Target, the PBS-linker domain of phycobiliprotein ApcE from Synechocystis sp.: LGAKVFRLNGGLPGAKVGKNTGTSVKFGESSTQALIRAAYRQVFGRDLYEGQRLSVAEIQLENGDISVREFIKRLAKSELFLKLYWAPHYVCKAIEYMHRRLLGRPTYGRQEMNQYFDIASKQGFYAVVEAMIDSKEYSDAFGEDTVPYERYLTPGGLQMRSARVGSLREDIGQRVD

Starting minibinder, 68 residues: MEIENPEEFKDTDDYYQVKFQITNAMYQYKNGKLDEAILDTEEFQRYVRIYAQVNGMTVEEVRAEIKQ

This is the structural model for those sequences.
């Protein structure tokens, strides 16, 4: 049982698709395959084309060479994640997106934003990923074997809304132009 | 346009972006990775002017601080 399941599906015993990922197991799909698909949806906010997938990391996860937590970290350090959530945004917006993707909640307040701002400005994007995924909160919420999921509900439950930090573009234009 | 309340402005995402650009340039310079052509772009010079105004510095003082 354990060896067969562990080996044939390449999955970790006890690995889980978290609640609220919006992912169901497709017919004929292993729990490990569903877990990988849920991870892509949570981290990137969409299904990926074949050429966008991290095939090496998927194989390593399936073989038990890395944990789900490490798989998430590999996804979050990818060029695609940087292009979607870091590079096109002001730093505070990017940090907000990263909270939502990696911790399943918006950034809470100025003090928390300052913490990650300091990491970002001094050490860069990869260090922010490390800090979020290696955090105690991540450990408590998801551990080593659970794909992150949305832990924050808004009224209506239809979209996550971060605290909007003003009209970023308009404020800059007004104050410096 | 002048920043009328520097302490209030420091709590905004606009200032965080300004501070990020200055601080990141400083650390890139320290690590030998800064493309110094960026310092002469209009966008970066705008960040320098805002940072200087909010912190009571001259533009020259801010540019010097970036290079230590």
């Amino acid at each position: 049982l354990g060896a067969k399941v562990f080996r044939l599906n390449g999955g970790l015993p006890g690995a889980k698709v978290g609640k609220n990922t919006g992912t169901s197991v497709k017919f004929g799909e292993s729990s490990t395959q569903a877990l990988i698909r849920a991870a892509y949806r949570q981290v990137f906010g969409r299904d990926l084309y074949e050429g966008q997938r991290l095939s090496v990391a998927e194989i390593q996860l399936e073989n038990g060479d890395i944990s789900v937590r490490e798989f998430i970290k590999r996804l979050a350090k990818s060029e695609l994640f940087l292009k979607l959530y870091w590079a096109p945004h002001y730093v505070c917006k990017a940090i907000e997106y990263m909270h939502r993707r990696l911790l399943g909640r918006p950034t809470y307040g100025r003090q928390e934003m300052n913490q990650y701002f300091d990491i970002a400005s001094k050490q860069g994007f990869y260090a922010v990923v490390e800090a979020m995924i290696d955090s105690k909160e991540y450990s408590d919420a998801f551990g080593e074997d659970t794909v992150p999921y949305e832990r924050y509900l808004t009224p209506g439950g239809l979209q996550m809304r971060s605290a909007r930090v003003g009209s970023l573009r308009e404020d800059i234009g007004q104050r410096v132009d | 346009m002048e920043i009328e309340n520097p302490e209030e402005f420091k709590d905004t995402d606009d200032y965080y972006q300004v501070k990020f650009q200055i601080t990141n340039a400083m650390y890139q310079y320290k690590n030998g990775k800064l493309d110094e052509a960026i310092l002469d772009t209009e966008e970066f010079q705008r960040y320098v002017r805002i940072y200087a105004q909010v912190n009571g510095m001259t533009v020259e003082e801010v540019r010097a601080e970036i290079k230590q």

The target site was mostly helical, with nonpolar Val91, Cys92, Phe117 and Ala120, polar Tyr90, Asn114 and Ser121, and basic Arg110, Lys122, Arg169 and Arg175. Every structure and binding outcome here was computed rather than measured. Each design was compared with the parent sequence, meaning the best one so far.

The first design put tryptophan in place of Phe9 and isoleucine in place of Gln17, which was predicted to make binding no different. Neither it nor the starting binder had a reliable placement on the target, so these edits to helices 1 and 2 were dropped.

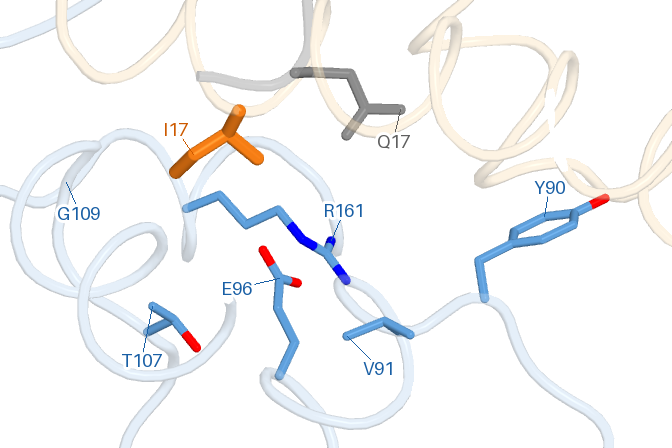
Isoleucine in place of Gln17, with the old side chain gray, the new one orange, and target residues including Tyr90 and Val91 blue. These views use one predicted model apiece and draw its polar contacts as dashes; the description keeps to bonds found in a majority of the models.

Once isoleucine stood in place of Thr23 in helix 2, predicted affinity was unchanged. The binder still lacked a convincing pose, and the starting sequence remained the parent.

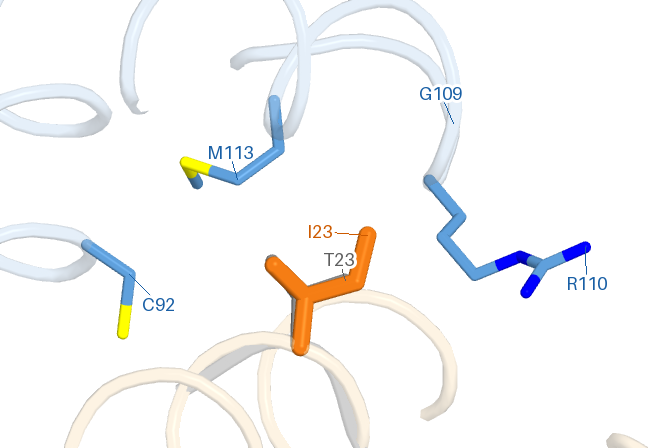
Isoleucine in place of Thr23, with target Cys92, Arg110 and Met113, the old binder overlaid on the new pose.

The design with leucine in place of Pro6, arginine in place of Lys19 and arginine in place of Tyr27 was predicted to bind far better. On helix 2, Arg19 lay against target Phe117, while Arg27 hydrogen-bonded to the backbone of target Ala120 and Ser121 and touched Gln123. Arginine suits both jobs, since its flat tip can rest on a ring or donate several hydrogen bonds. Leu6, in helix 1, made no lasting contact, though the credit could not be divided. All three edits were carried forward.

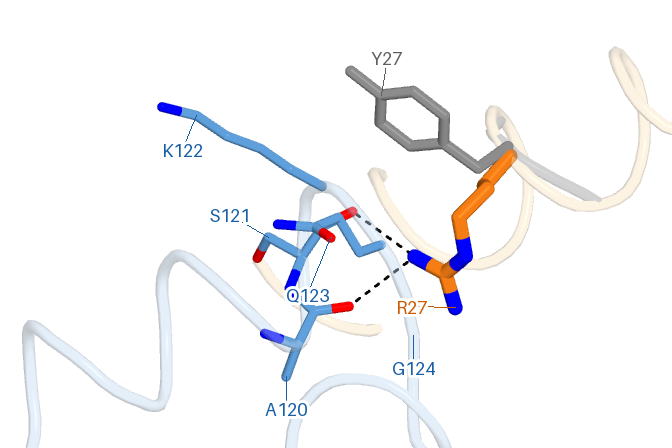
Arginine in place of Tyr27, overlaid on the new pose, with target Ala120 through Gly124.

With asparagine in place of Tyr16, expected binding was far weaker than the parent's. This helix 2 tyrosine had nestled against target Cys92, Arg110, Asn114 and Phe117 and hydrogen-bonded to Asn114. Asparagine can hydrogen-bond too, but probably lacked the reach and surface, and no dependable pose remained.

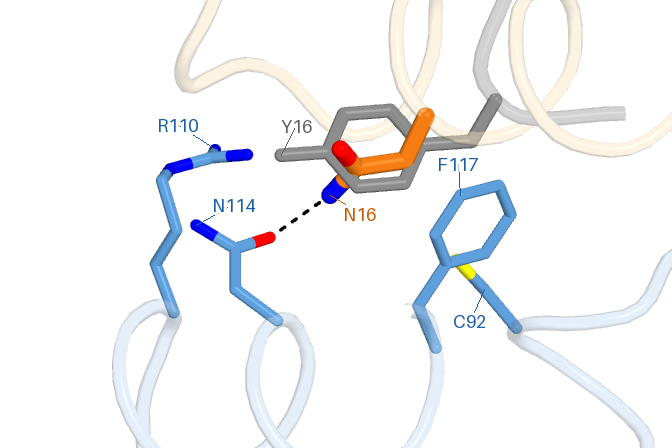
Asparagine in place of Tyr16, with target Cys92, Arg110, Asn114 and Phe117.

The computed outcome of valine in place of Asn24, in helix 2, was no real change in binding. Asn24 had made no consistent contact, and valine only grazed target Ser121. Binder Arg27 traded target Gln123 for Lys122 and lost its bond to Ala120, while binder Thr23 lost its bond to Ser121. The parent sequence stayed.

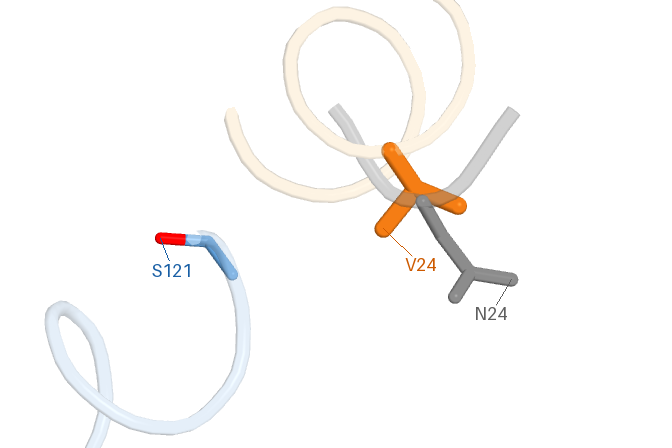
Valine in place of Asn24, with target Ser121.

Putting glutamate in place of Gln21 and leucine in place of Lys67 left modelled binding about the same. Neither old residue had steadily engaged the target, nor did Leu67 in helix 5. Glu21, in helix 2, formed salt bridges with target Arg164 and Arg175. The pose shifted, adding polar links from binder Asp11, Asp14 and Asn24 to target Arg110, Tyr90 and Gln174, respectively. The cost of stripping water from these groups may have cancelled the benefit, and the pair was not kept.

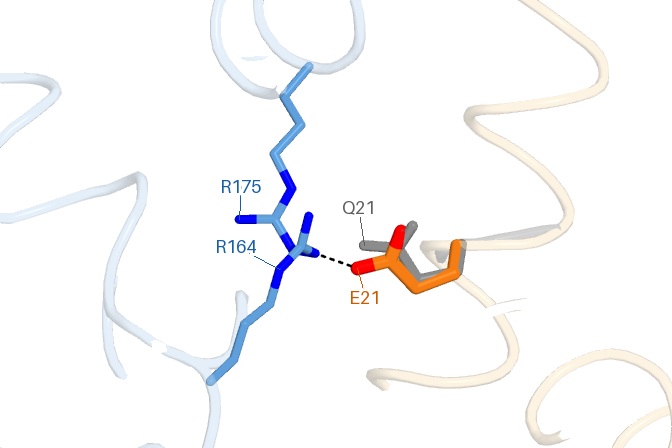
Glutamate in place of Gln21, overlaid on the new pose, with target Arg164 and Arg175.

Once valine stood in place of Gln17, predicted affinity was far lower. Glutamine had rested on target Tyr90 and hydrogen-bonded to the Val91 backbone. Valine is shorter, has no amide and is less comfortable in a helix, any of which might explain why the binder no longer found a clear pose.

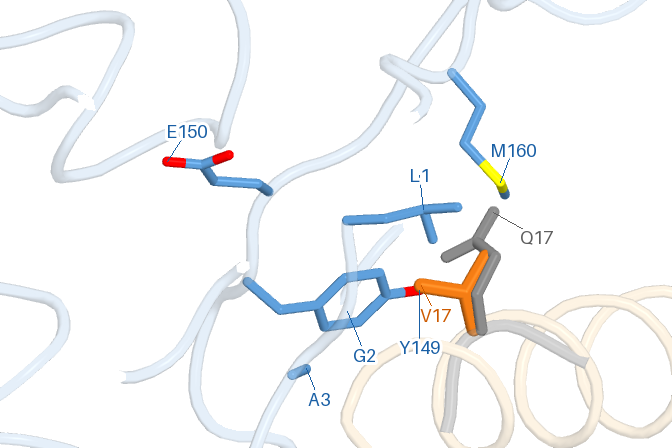
Valine in place of Gln17, overlaid on the new pose, with target Tyr149, Glu150 and Met160.

The design with glutamine in place of Arg27 bound far worse in the prediction. Gln27 leaned on target Lys122 in a shifted pose, without arginine's bonds to the Ala120 and Ser121 backbone, and binder Thr23 lost its bond to Ser121. The shorter, neutral side chain apparently could not hold this end of the site.

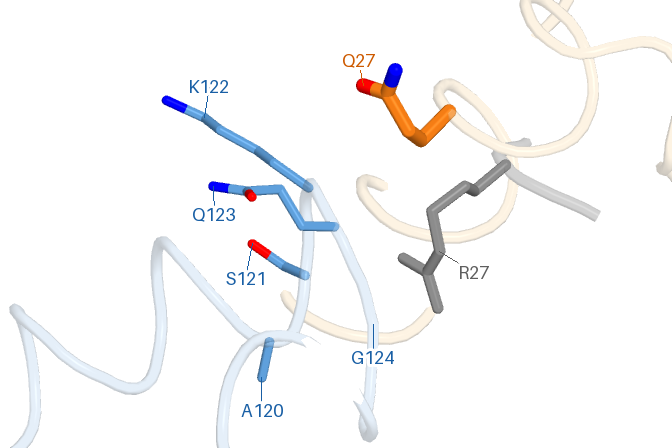
Glutamine in place of Arg27, with target Ala120 through Gly124.

With tryptophan in place of Arg27 and aspartate in place of Glu36, expected binding was much weaker than the parent's. No trustworthy pose emerged. Glu36, in helix 3, had had no regular target partner, so losing arginine's hydrogen bonds was the likelier cause, though the edits were not separated.

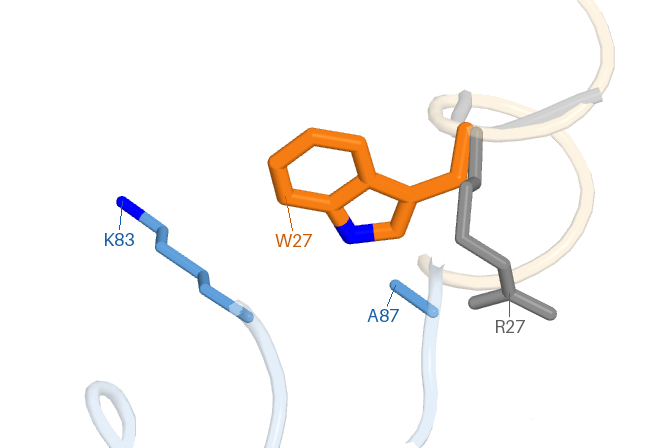
Tryptophan in place of Arg27, overlaid on the new pose, with target Lys83 and Ala87.

The outcome of lysine in place of Arg27 was a large predicted loss of binding. The charge was preserved, yet the binder's placement became uncertain. This suggested that the target backbone needed arginine's forked array of hydrogen-bond donors, which glutamine, tryptophan and lysine all lack. Arg27 stayed.

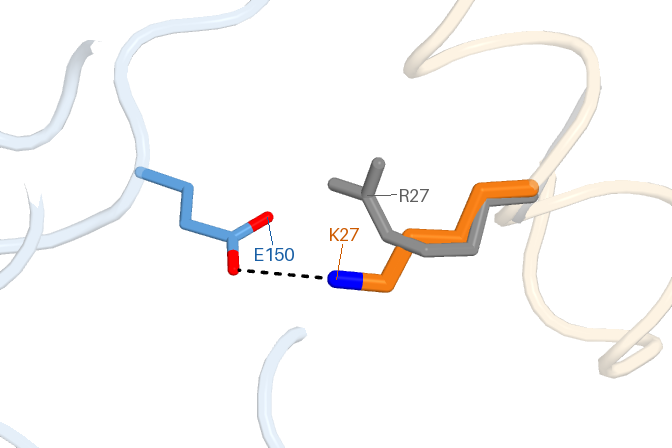
Lysine in place of Arg27, overlaid on the new pose, with target Glu150.

Adding glutamate in place of Gln21 and isoleucine in place of Thr23 was predicted to make binding tighter. Glu21 gained a salt bridge to target Arg175, and Ile23 replaced threonine's hydrogen bond to target Ser121 with packing. As the pose shifted, binder Asp14 bonded to target Tyr90, and Arg27 moved a backbone bond from target Ala120 to Lys122. Glu21 had not helped alongside Leu67, nor had Ile23 in the starting binder, so the gain seemed to depend on context. This became the parent sequence.

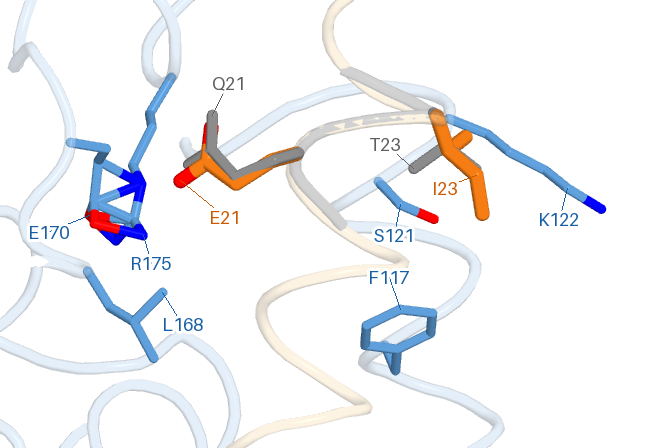
Isoleucine in place of Thr23 and glutamate in place of Gln21, overlaid on the new pose, with target Phe117, Ser121 and Arg175.

Once valine stood in place of Asn24 in this parent, computed affinity was slightly higher. Asparagine's hydrogen bond to the target Gln174 backbone gave way to a light brush with Ser121, and binder Ile23 gained packing against target Phe117. Binder Asp14 and Arg27 lost their bonds to target Tyr90 and Lys122, and binder Phe20 left target Trp86. The contacts did not clearly explain the small gain, but Val24 was carried forward.

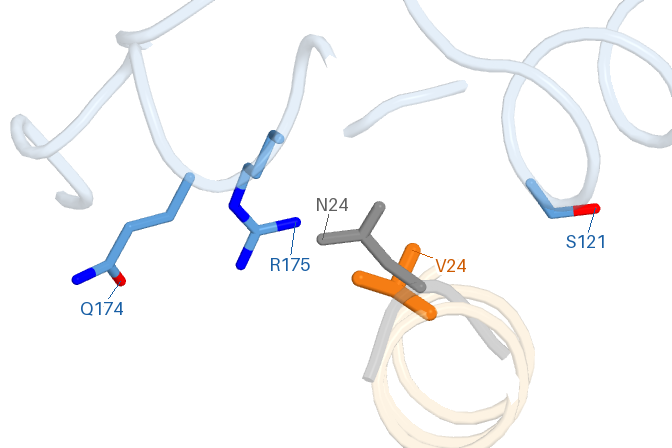
Valine in place of Asn24, with target Ser121, Gln174 and Arg175.

The design with leucine in place of Arg19 and asparagine in place of Ile23 was modelled as binding far worse. Both old side chains had covered target Phe117. The binder now sat differently, with Leu19 against target Cys92 and Asn23 hydrogen-bonded to target Asn114 while touching Phe117. Disturbing the packing around that ring plausibly hurt, but neither edit could be blamed alone.

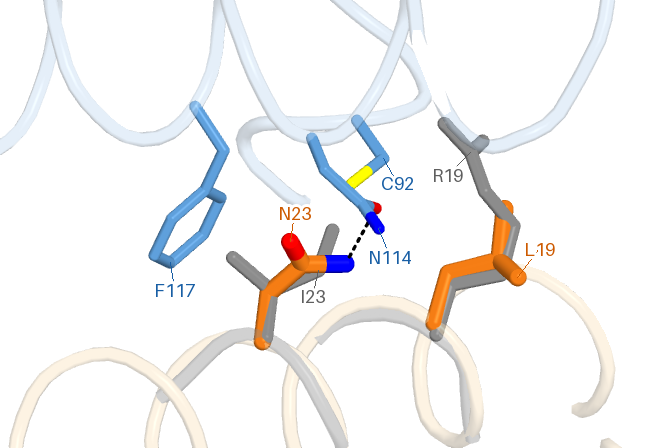
Asparagine in place of Ile23 and leucine in place of Arg19, overlaid on the new pose, with target Cys92, Asn114 and Phe117.

With phenylalanine in place of Asp13 and asparagine in place of both Ile23 and Ile38, expected binding was on par with the parent's. Asp13, in helix 2, had touched target Cys92 and paired with Arg110. In a shifted pose, Phe13 contacted target Tyr90, Cys92, Lys93, Met160 and Arg161, bonding backbone to backbone with the last. Binder Glu8 and Thr12 also reached Arg161, and Phe9 met target Ala163. Asn23 hydrogen-bonded to target Ser121 but gave up Phe117, while position 38 in helix 3 stayed uninvolved. Gains and losses may have balanced, and the edits were dropped.

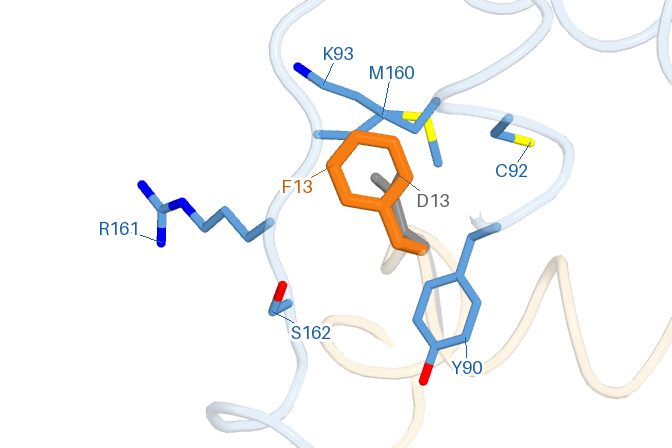
Phenylalanine in place of Asp13, overlaid on the new pose, with target Tyr90, Cys92, Lys93, Met160 and Arg161.

The best design overall carried Leu6, Arg19, Glu21, Ile23, Val24 and Arg27, with a confidently modelled interface and far better predicted binding than the start: MEIENLEEFKDTDDYYQVRFEIIVAMRQYKNGKLDEAILDTEEFQRYVRIYAQVNGMTVEEVRAEIKQ

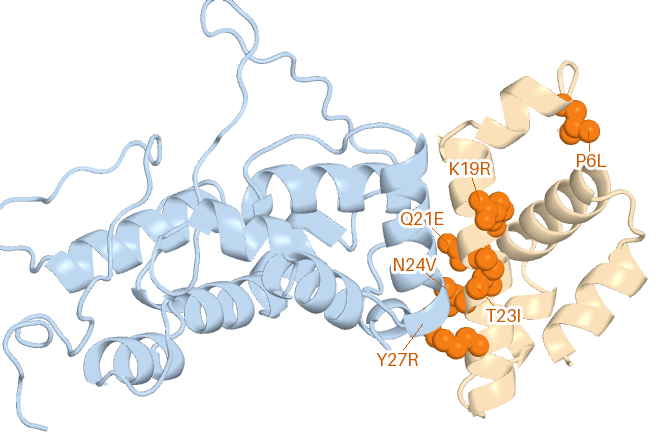
The final complex, with the target pale blue, the binder pale orange and side chains differing from the start as orange spheres.

Overall, the predictions favored a binder that presented helix 2 to this site. At its center, Tyr16, Arg19, Phe20 and Ile23 gathered aromatic, long or nonpolar side chains around target Phe117. Gln17 and Arg27 supplied hydrogen bonds to the target backbone at Val91 and Ser121. Acidic side chains met the basic residues, Asp11 and Asp13 pairing with target Arg110 and Glu21 with target Arg169 and Arg175, while valine at 24 offered only a slight, context-dependent benefit. The predictions argued against shrinking Tyr16, removing the Gln17 amide, replacing Arg19 and Ile23 together, or swapping Arg27 even for lysine, and extra contacts alone did not guarantee better computed binding.